A nanobody against a Streptomyces PqqD family protein

The target is a PqqD family protein from Streptomyces: MTARYRRNDQIIDRVEPDGEYFLFNPITAKFNKLNRIAGLVWEVLGETHELDGLTDAVFKRVKGVDRSTLEADLRRLLDDMESRDLVVVDA

The starting design is a nanobody, numbered sequentially along the chain shown: QVQLVESGGGLAKPGGSLRLSCVATGTILLLLLAGWYRQAPGKDRELVAEIDLGGPTNYADSVKGRFTISRDDAKNAVYLQMSDLKSEDTAVYYCNILALLLEGMNRRLPRYWGQGTRVTVSS

A model of the two together, with the target as the first chain:
């Protein structure tokens, strides 16, 4: 069984013309401004992904990092986003 | 149908004070982020001050200690108290908000800009 990641569907999002994402959780009243990499992950999670597929999708859109390093960074990022109620993990 | 009504700009002398006001009209559920930007002639628009939902503030280094942003959620308003004005504060000041809006059954987070209000600081 491999974990699957998806957006918390309660989140209201906005993307700016420069690609910056703002997220609002109307249940907790928490507002989040995403950095570039977190915004990319959020965008890709418009569809549910396992870590491997998410890493592949993000890897196509970044430069200057090897895939194994990116995957490790994304695992840490996803844990953070889950702790902030932005991402849901289904095992 | 949401409009930002800005006021309070004008001419000031160095060391003087002005208070900018920005009132959002129309049906807004909540102001999430509100702020003031400025653009001096020949320069890029820059953030001056912003205030998040719940009160956290952020200021450009050039205005810290001289300007104070505040909000009044009952009026859907944001204010910039400008004190100890300097000639380098001369610019057009733009109000900006990120709001929660209900449009039919959908919740949206639109961003609105004011038309700008001119502040001129000269002796």
């Amino acid at each position: 069984m491999t974990a699957r990641y998806r957006r918390n569907d309660q989140i209201i999002d906005r993307v700016e013309p420069d690609g910056e994402y703002f997220l609002f959780n109307p249940i907790t009243a928490k507002f989040n401004k995403l950095n570039r990499i977190a915004g990319l992950v959020w965008e890709v999670l418009g569809e549910t992904h396992e870590l491997d597929g998410l890493t592949d999708a993000v890897f196509k859109r970044v430069k200057g990092v090897d895939r194994s390093t990116l995957e490790a960074d994304l695992r840490r990022l996803l844990d953070d986003m889950e702790s902030r109620d932005l991402v849901v993990v289904d095992a | 149908q949401v409009q930002l009504v800005e006021s309070g700009g004008g001419l000031a002398k160095p060391g003087g004070s002005l208070r900018l006001s920005c009132v959002a009209t129309g049906t807004i559920l909540l102001l999430l982020l509100a702020g003031w930007y400025r653009q001096a002639p020949g320069k890029d628009r820059e953030l001056v001050a912003e205030i998040d939902l719940g009160g956290p503030t952020n200021y450009a280094d050039s205005v810290k200690g001289r300007f104070t942003i505040s909000r009044d959620d009952a009026k859907n308003a944001v204010y910039l108290q400008m004190s100890d004005l300097k000639s380098e504060d001369t610019a057009v000041y733009y109000c900006n908000i990120l709001a929660l809006l209900l449009e039919g059954m959908n919740r949206r987070l639109p961003r609105y800009w004011g038309q700008g209000t001119r502040v001129t600081v000269s002796s």

All structures and binding effects described here come from computation; none has been measured.

Does D52→E disrupt the binder's association with the target? D52 lies in CDR2 of the starting design, which serves as the first reference, and it has no steady contact with the target.

Result: No, association is predicted to be promoted. E52 now packs on the target's F31. Glutamate carries the same charge as aspartate on a longer side chain, so extra reach is the likely reason. E52 is carried forward into the new reference.

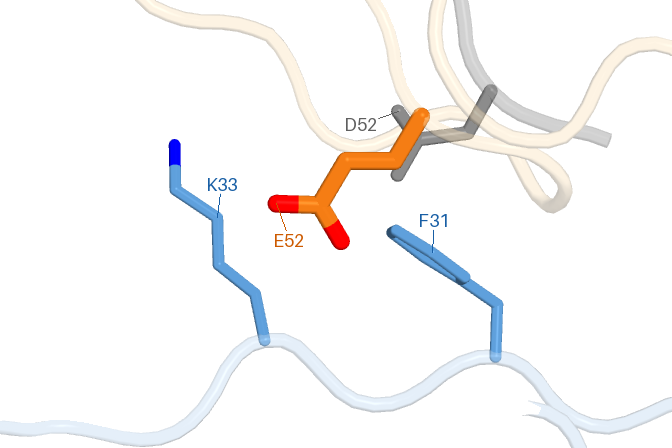
D52→E in close-up, with the old side chain in gray, the new one in orange and the target's F31 and K33 in blue. Only one of the repeated predictions is pictured each time, with dashes for its possible hydrogen bonds; some don't hold up in repeat predictions, and the text doesn't count them.

Can I order E52→D/L109→I without worrying about losing binding? In the reference, E52 packs on the target's F31. L109, in CDR3, packs on the target's I12, D13 and R14, and its backbone hydrogen-bonds to R14.

Result: Yes, binding is predicted to hold about steady. D52 forms a salt bridge with the target's K33 in place of the F31 contact. I109 keeps I12, R14 and the backbone hydrogen bond but loses D13, and the binder's L98 loses F31. Isoleucine is as greasy as leucine and similar in size, which may be why the swap is tolerated here. The reference stays as it was.

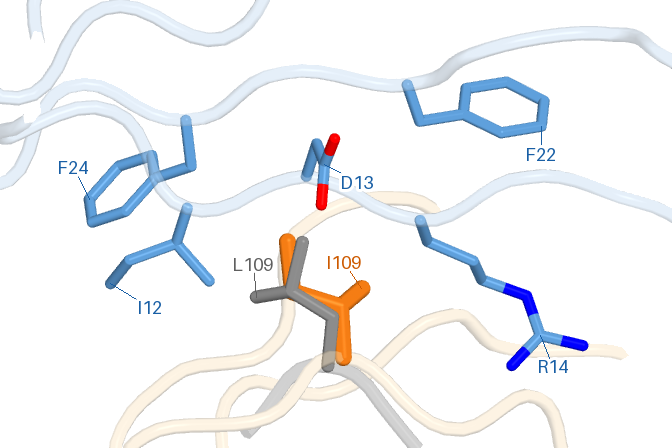
L109→I in close-up, with the target's I12, D13, R14, F22 and F24.

Does E52→D/L109→S reduce binding to the target? The same two reference residues change: E52, which packs on F31, and L109, which packs on I12, D13 and R14 and hydrogen-bonds to R14 through its backbone.

Result: Yes, it is predicted to reduce it, by a wide margin. The model can't settle on a reliable placement for this mutant, so its new contacts can't be read. The previous mutant shares E52→D and holds level, which points to S109. Serine is small and polar, and probably can't replace leucine's greasy packing. The reference is unchanged.

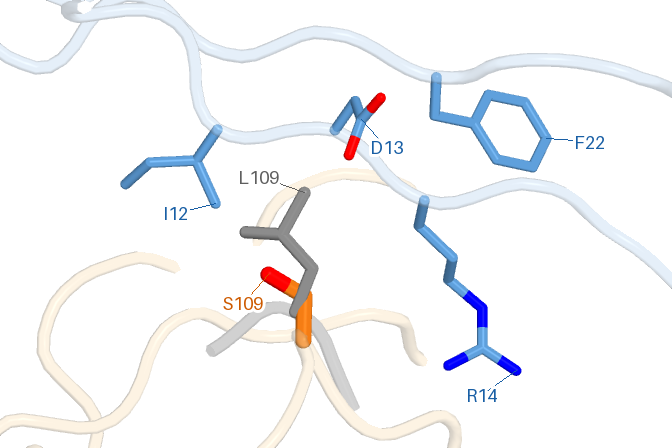
L109→S laid onto the earlier design's pose, with the target's I12, D13, R14 and F22.

When you have a moment, I would like to know how the R107→Y/R111→F variant compares with the reference in its affinity for the target. Both positions are in CDR3. R107 packs on the target's I12 and P26. R111 packs on E16 and forms a salt bridge with it, but also sits close to R14, which has the same charge.

Result: It is predicted to outperform the reference. Y107 keeps I12 and P26, while F111 packs on R14, E16 and F22. The binder's L109 loses D13. F111 gives up the salt bridge but also removes the like charge beside R14 and adds an aromatic contact, a plausible source of the gain. The two substitutions are not separated, so neither can be given the credit. Both are carried forward.

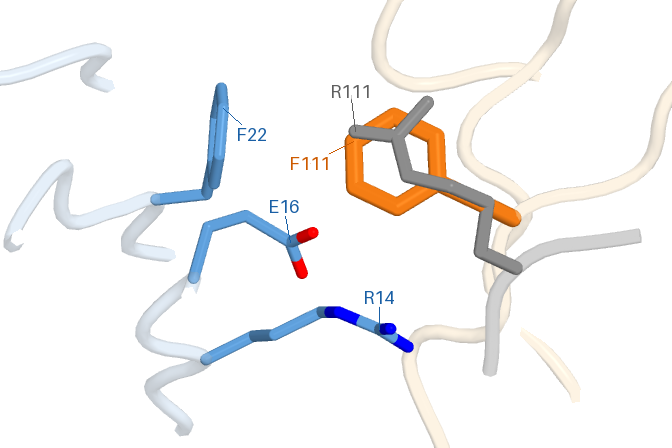
R111→F in close-up, with the target's R14, E16 and F22.

Would L30→A/L32→P/L53→I be considered an affinity-maturing change? L30 and L32 are in CDR1: L30 packs on the target's F24, and L32 on F24 and F31. L53, in CDR2, packs on F31.

Result: Yes, it is predicted to mature affinity. A30 still packs on F24, and P32 still packs on F24 and F31. I53 moves its packing from F31 to F24. Elsewhere, the binder's L100 gains I12 and L109 regains D13. All three new side chains are nonpolar, which suits the target's aromatic residues, but which of them matters most is unknown. All three join the reference.

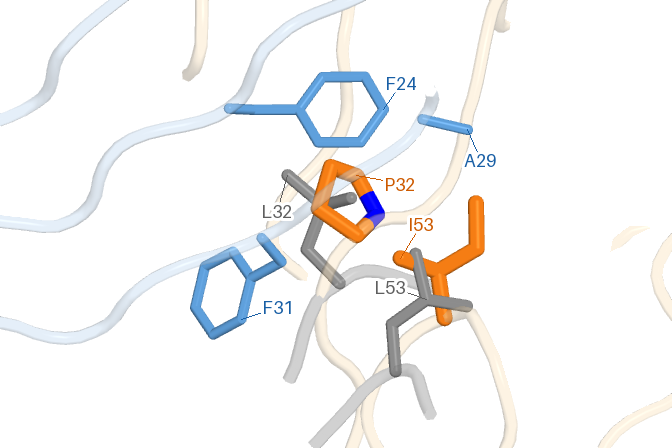
L32→P and L53→I in close-up, with the target's F24, A29 and F31.

Is A30→R/Y107→R/L109→I/F111→D likely to be harmful to binding? In the reference, A30 packs on the target's F24, Y107 on I12 and P26, L109 on I12, D13 and R14, and F111 on R14, E16 and F22.

Result: Yes, likely very harmful, according to the prediction. No trustworthy arrangement of the complex emerges, so the new contacts stay unknown. D111 would bring a negative charge towards the target's E16, a probable source of repulsion, though four changes at once leave the blame shared. The reference stands.

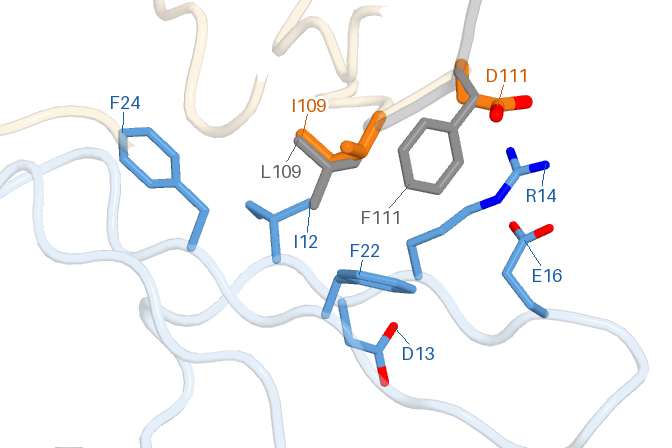
L109→I and F111→D laid onto the earlier design's pose, with the target's I12, D13, R14, E16, F22 and F24.

Does L31→V/R108→E/P110→E disrupt the binder's association with the target? L31, in CDR1, and R108, in CDR3, have no steady contact with the target. P110, also in CDR3, makes only a slight contact with R14.

Result: No, association is predicted to be essentially unaffected. E110 forms a salt bridge with the target's R14, as opposite charges can, and E108 grazes I12. V31 still touches nothing steadily, and the binder's L98 loses F31. That loss may offset the new salt bridge. The reference is kept.

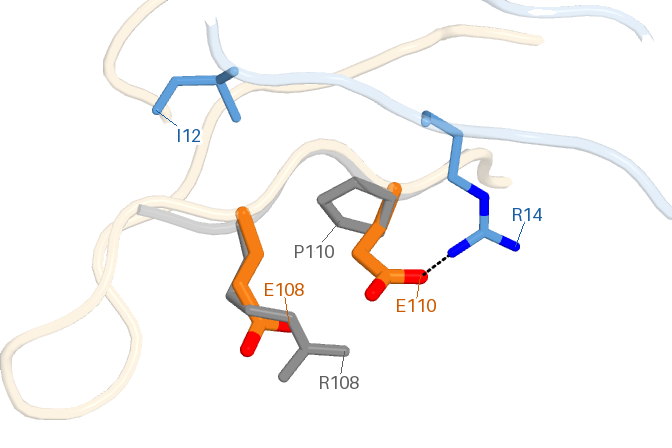
P110→E and R108→E in close-up, with the target's I12 and R14.

Can I order P32→Y/E50→Q/E52→L/I53→K without worrying about losing binding? P32 packs on the target's F24 and F31. The other three are in CDR2: E50 forms a salt bridge with K33, E52 packs on F31, and I53 packs on F24.

Result: No, binding is predicted to drop severely. The modelled complex is too uncertain to show what the new residues touch. Q50 has no charge with which to keep the salt bridge to K33, which is one likely cost among four changes that can't be told apart. The reference remains in place.

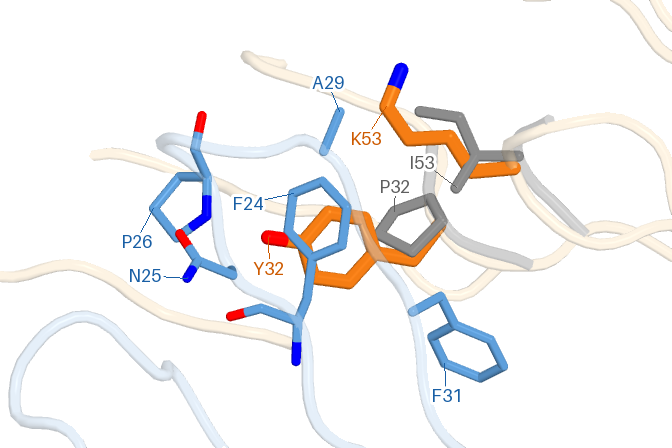
P32→Y and I53→K laid onto the earlier design's pose, with the target's F24, N25, P26, A29 and F31.

Does E50→Q/I53→L/L109→A/F111→K reduce binding to the target? E50 pairs with the target's K33, I53 packs on F24, L109 packs on I12, D13 and R14, and F111 packs on R14, E16 and F22.

Result: Yes, it is predicted to reduce it greatly. Again the computed pose can't be relied on. Alanine at 109 is much smaller than leucine and probably leaves part of that packing unfilled, but the other three substitutions may contribute as much. The reference does not change.

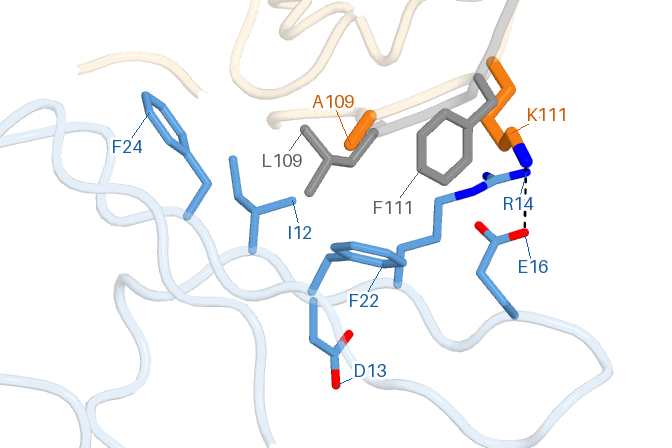
L109→A and F111→K in close-up, with the target's I12, D13, R14, E16, F22 and F24.

When you have a moment, I would like to know how the L33→E/F111→P variant compares with the reference in its affinity for the target. L33, in CDR1, packs on the target's F22 and F31. F111 packs on R14, E16 and F22.

Result: It is predicted to fall far short of the reference. E33 gains a salt bridge with K33 and keeps F31 but loses F22, while P111 keeps only R14. The binder's I53 also loses F24, and L109 loses D13. The new salt bridge apparently doesn't pay for the lost greasy contacts. The two substitutions are not separated, and the reference stays.

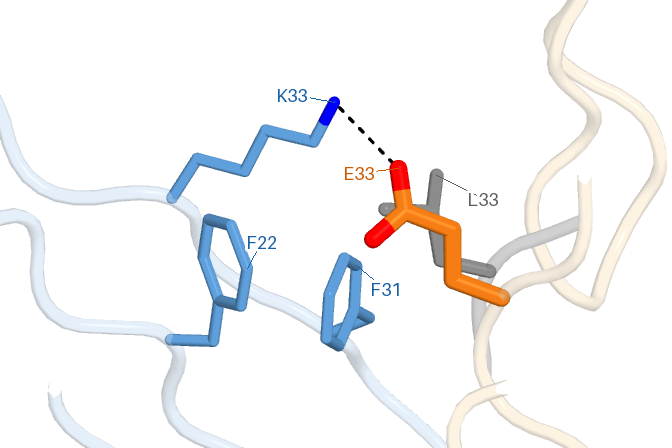
L33→E in close-up, with the target's F22, F31 and K33.

Would L109→R/F111→W be considered an affinity-maturing change? L109 packs on the target's I12, D13 and R14, and F111 on R14, E16 and F22.

Result: No, it is predicted to erode affinity heavily. The model offers no dependable view of the new contacts. R109 would bring a positive charge near the target's R14, a likely penalty. Whether the larger aromatic W111 also hurts can't be told from this pair. The reference is retained.

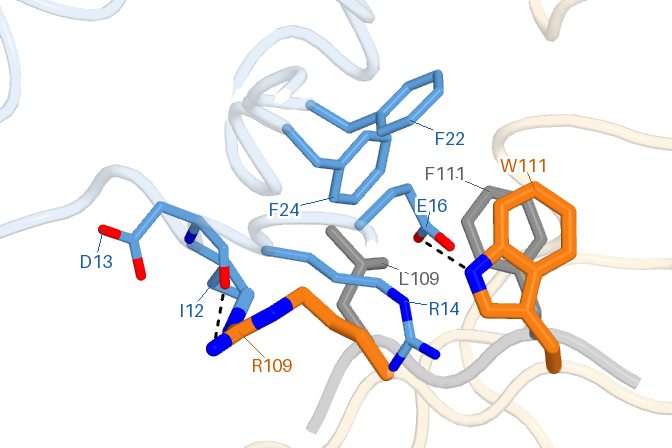
L109→R and F111→W in close-up, with the target's I12, D13, R14, E16, F22 and F24.

Is I53→E/L109→I/F111→I likely to be harmful to binding? I53 packs on the target's F24, L109 on I12, D13 and R14, and F111 on R14, E16 and F22.

Result: Yes, likely very harmful, by prediction. The pose is again unreliable. E53 would set a charge where a greasy side chain meets F24, a probable cost. I109 held level earlier, but beside a different residue at 111, so it can't be cleared here. The reference is untouched.

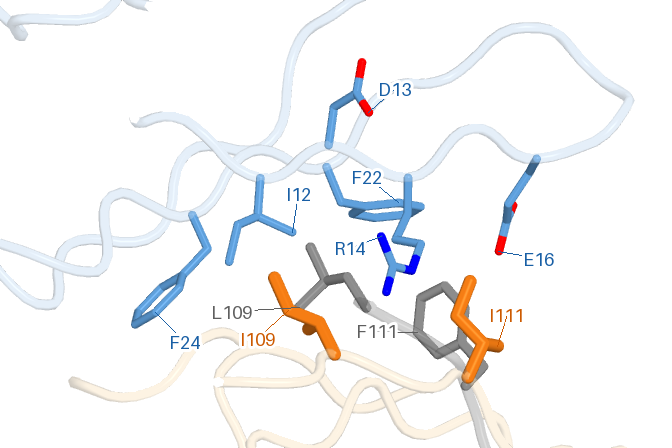
L109→I and F111→I in close-up, with the target's I12, D13, R14, E16, F22 and F24.

Does L31→V disrupt the binder's association with the target? L31 is in CDR1 and has no steady contact with the target.

Result: No, association is predicted to be about unaffected. V31 has no steady contact either. One nonpolar residue replaces another away from the interface, so little change is unsurprising. The reference keeps L31.

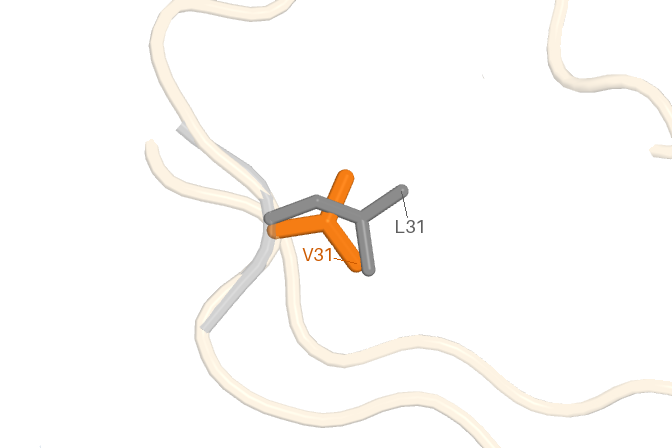
L31→V in close-up, where no target residue is close enough to be drawn.

Can I order L98→T without worrying about losing binding? L98, in CDR3, packs on the target's F22 and F31.

Result: No, binding is predicted to drop sharply. T98 only grazes F31, and the binder's F111 loses F22 as well. Threonine is shorter and more polar than leucine, so it probably can't cover the two aromatic residues. This is a single substitution, so the predicted loss belongs to it. The reference keeps L98.

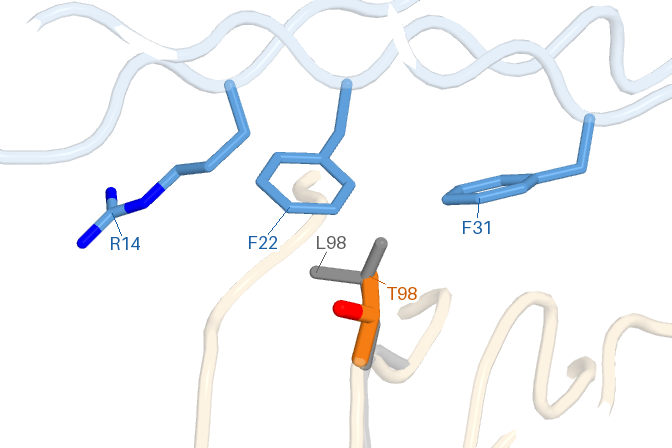
L98→T in close-up, with the target's R14, F22 and F31.

Does P32→F reduce binding to the target? P32, in CDR1, packs on the target's F24 and F31.

Result: Yes, it is predicted to reduce it by a wide margin. The complex can't be placed with confidence, so the contacts don't show why. Phenylalanine is greasy enough for this site but bulkier than proline, so size is the likelier problem. Nothing else changes in this mutant. The reference keeps P32.

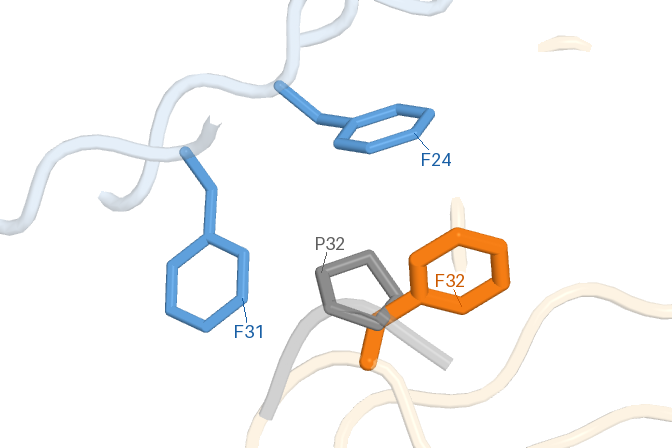
P32→F in close-up, with the target's F24 and F31.

When you have a moment, I would like to know how the L100→V/F111→S variant compares with the reference in its affinity for the target. L100, in CDR3, packs on the target's I12 and F24. F111 packs on R14, E16 and F22.

Result: It is predicted to fall plainly short of the reference, though not as drastically as some mutants above. V100 keeps F24 but loses I12, S111 makes only a slight contact with R14, and the binder's L109 loses D13. Both new side chains are smaller, which probably costs packing; their shares are unknown. The reference holds.

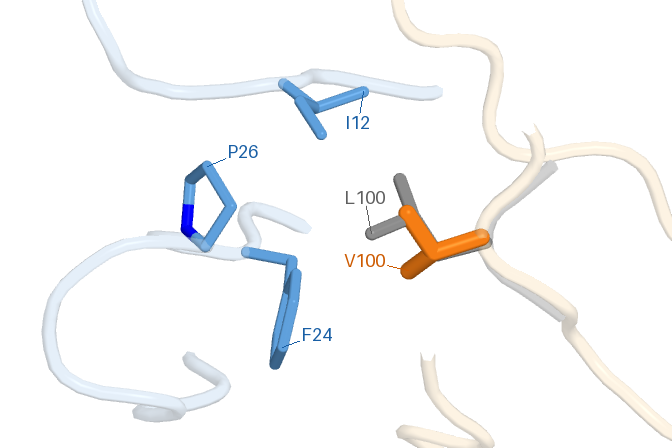
L100→V in close-up, with the target's I12, F24 and P26.

Would L33→A/L98→V be considered an affinity-maturing change? L33 and L98 both pack on the target's F22 and F31.

Result: No, it is predicted to erode affinity severely. The model gives no firm pose to inspect. Both replacements are nonpolar but smaller, so lost bulk against F22 and F31 is the likely cause, without showing which position matters more. The reference keeps both leucines.

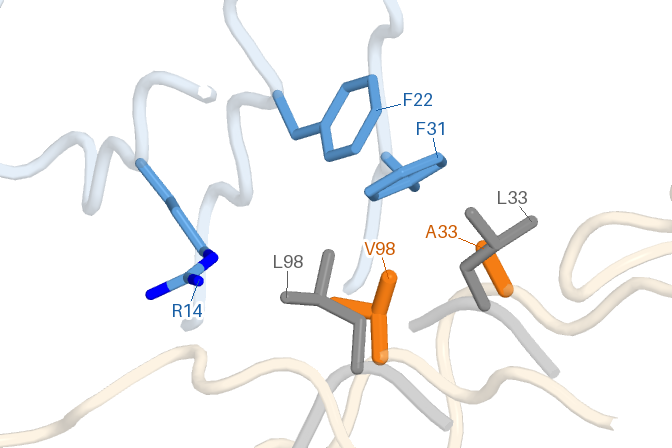
L33→A and L98→V in close-up, with the target's R14, F22 and F31.

Is A34→M/L102→D/M105→G/P110→E likely to be harmful to binding? A34, in CDR1, and L102 and M105, in CDR3, have no steady contact with the target. P110 makes a slight contact with R14.

Result: No, likely beneficial, by prediction. E110 forms a salt bridge with the target's R14, while the binder's R108 now sits close to R14 with the same charge. The other three new residues still touch nothing steadily. The salt bridge may help, but it also appeared in the earlier mutant with E110, which only held level. The contacts therefore don't fully explain the gain. All four substitutions enter the reference.

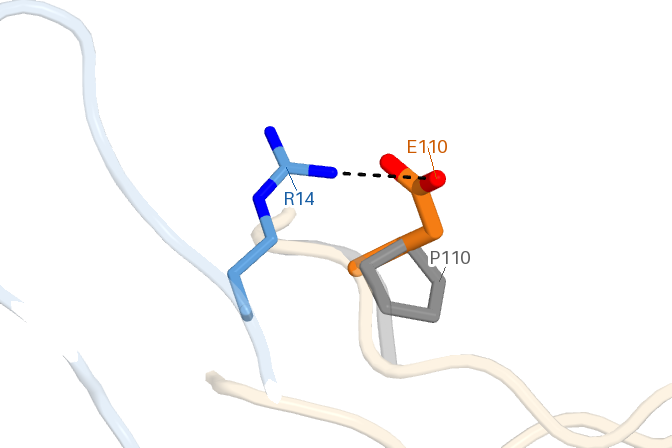
P110→E in close-up, with the target's R14.

Does A30→G/L109→I/F111→A disrupt the binder's association with the target? A30 packs on the target's F24. L109 packs on I12, D13, R14 and F24 and hydrogen-bonds to R14 through its backbone. F111 packs on E16 and F22.

Result: Yes, association is predicted to be strongly disrupted. No pose is secure enough to read contacts from. A111 lacks the aromatic ring that met F22, a likely loss, but the three substitutions are not separated. The reference stays as it was.

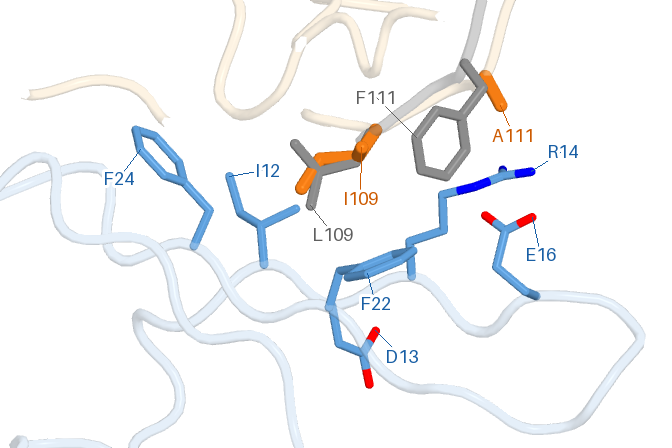
L109→I and F111→A in close-up, with the target's I12, D13, R14, E16, F22 and F24.

Which design is best overall? It is the reference carrying A30, P32, M34, E52, I53, D102, G105, Y107, E110 and F111, and it is predicted to bind far better than the starting design: QVQLVESGGGLAKPGGSLRLSCVATGTILALPLMGWYRQAPGKDRELVAEIEIGGPTNYADSVKGRFTISRDDAKNAVYLQMSDLKSEDTAVYYCNILALLDEGGNYRLEFYWGQGTRVTVSS

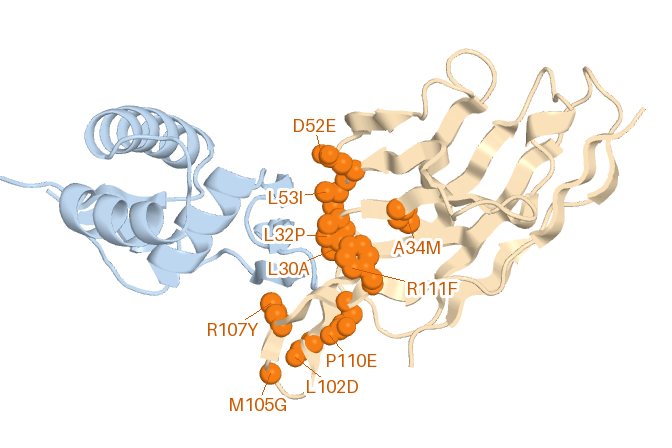
The whole final complex, with the target in pale blue, the binder in pale orange and the side chains that differ from the start as orange spheres.

What does this target want from a binder? The predictions favor a greasy surface against its F22, F24, F31 and I12, framed by a few well-placed charges. Leucine is the best choice seen at binder positions 33, 98, 100 and 109. The evidence is firmest at 98, where threonine alone fails. At 109, serine does far worse than isoleucine in otherwise identical mutants; isoleucine holds level once but also appears in several losing combinations, so leucine is safer. Position 32 suits proline and seems to dislike a bulky aromatic, since phenylalanine alone fails there. Alanine at 30 and isoleucine at 53 arrive together in an improved mutant, so their separate worth is uncertain.

F111 and Y107 also arrive as a pair. Every later replacement of F111 loses, though always in company, so keeping the phenylalanine is prudent rather than proven. Among the charges, E50 faces the target's K33, and both mutants that neutralize it lose, again alongside other changes. E52 is better supported, because it improves on aspartate by itself. E110 can pair with the target's R14, but that contact alone doesn't guarantee a gain. Position 31 tolerates valine and offers little to work with.

The things to avoid, as far as these predictions go, are small or polar side chains where leucine meets the aromatic residues, extra bulk at 32, and the assumption that a new salt bridge will repay lost greasy packing.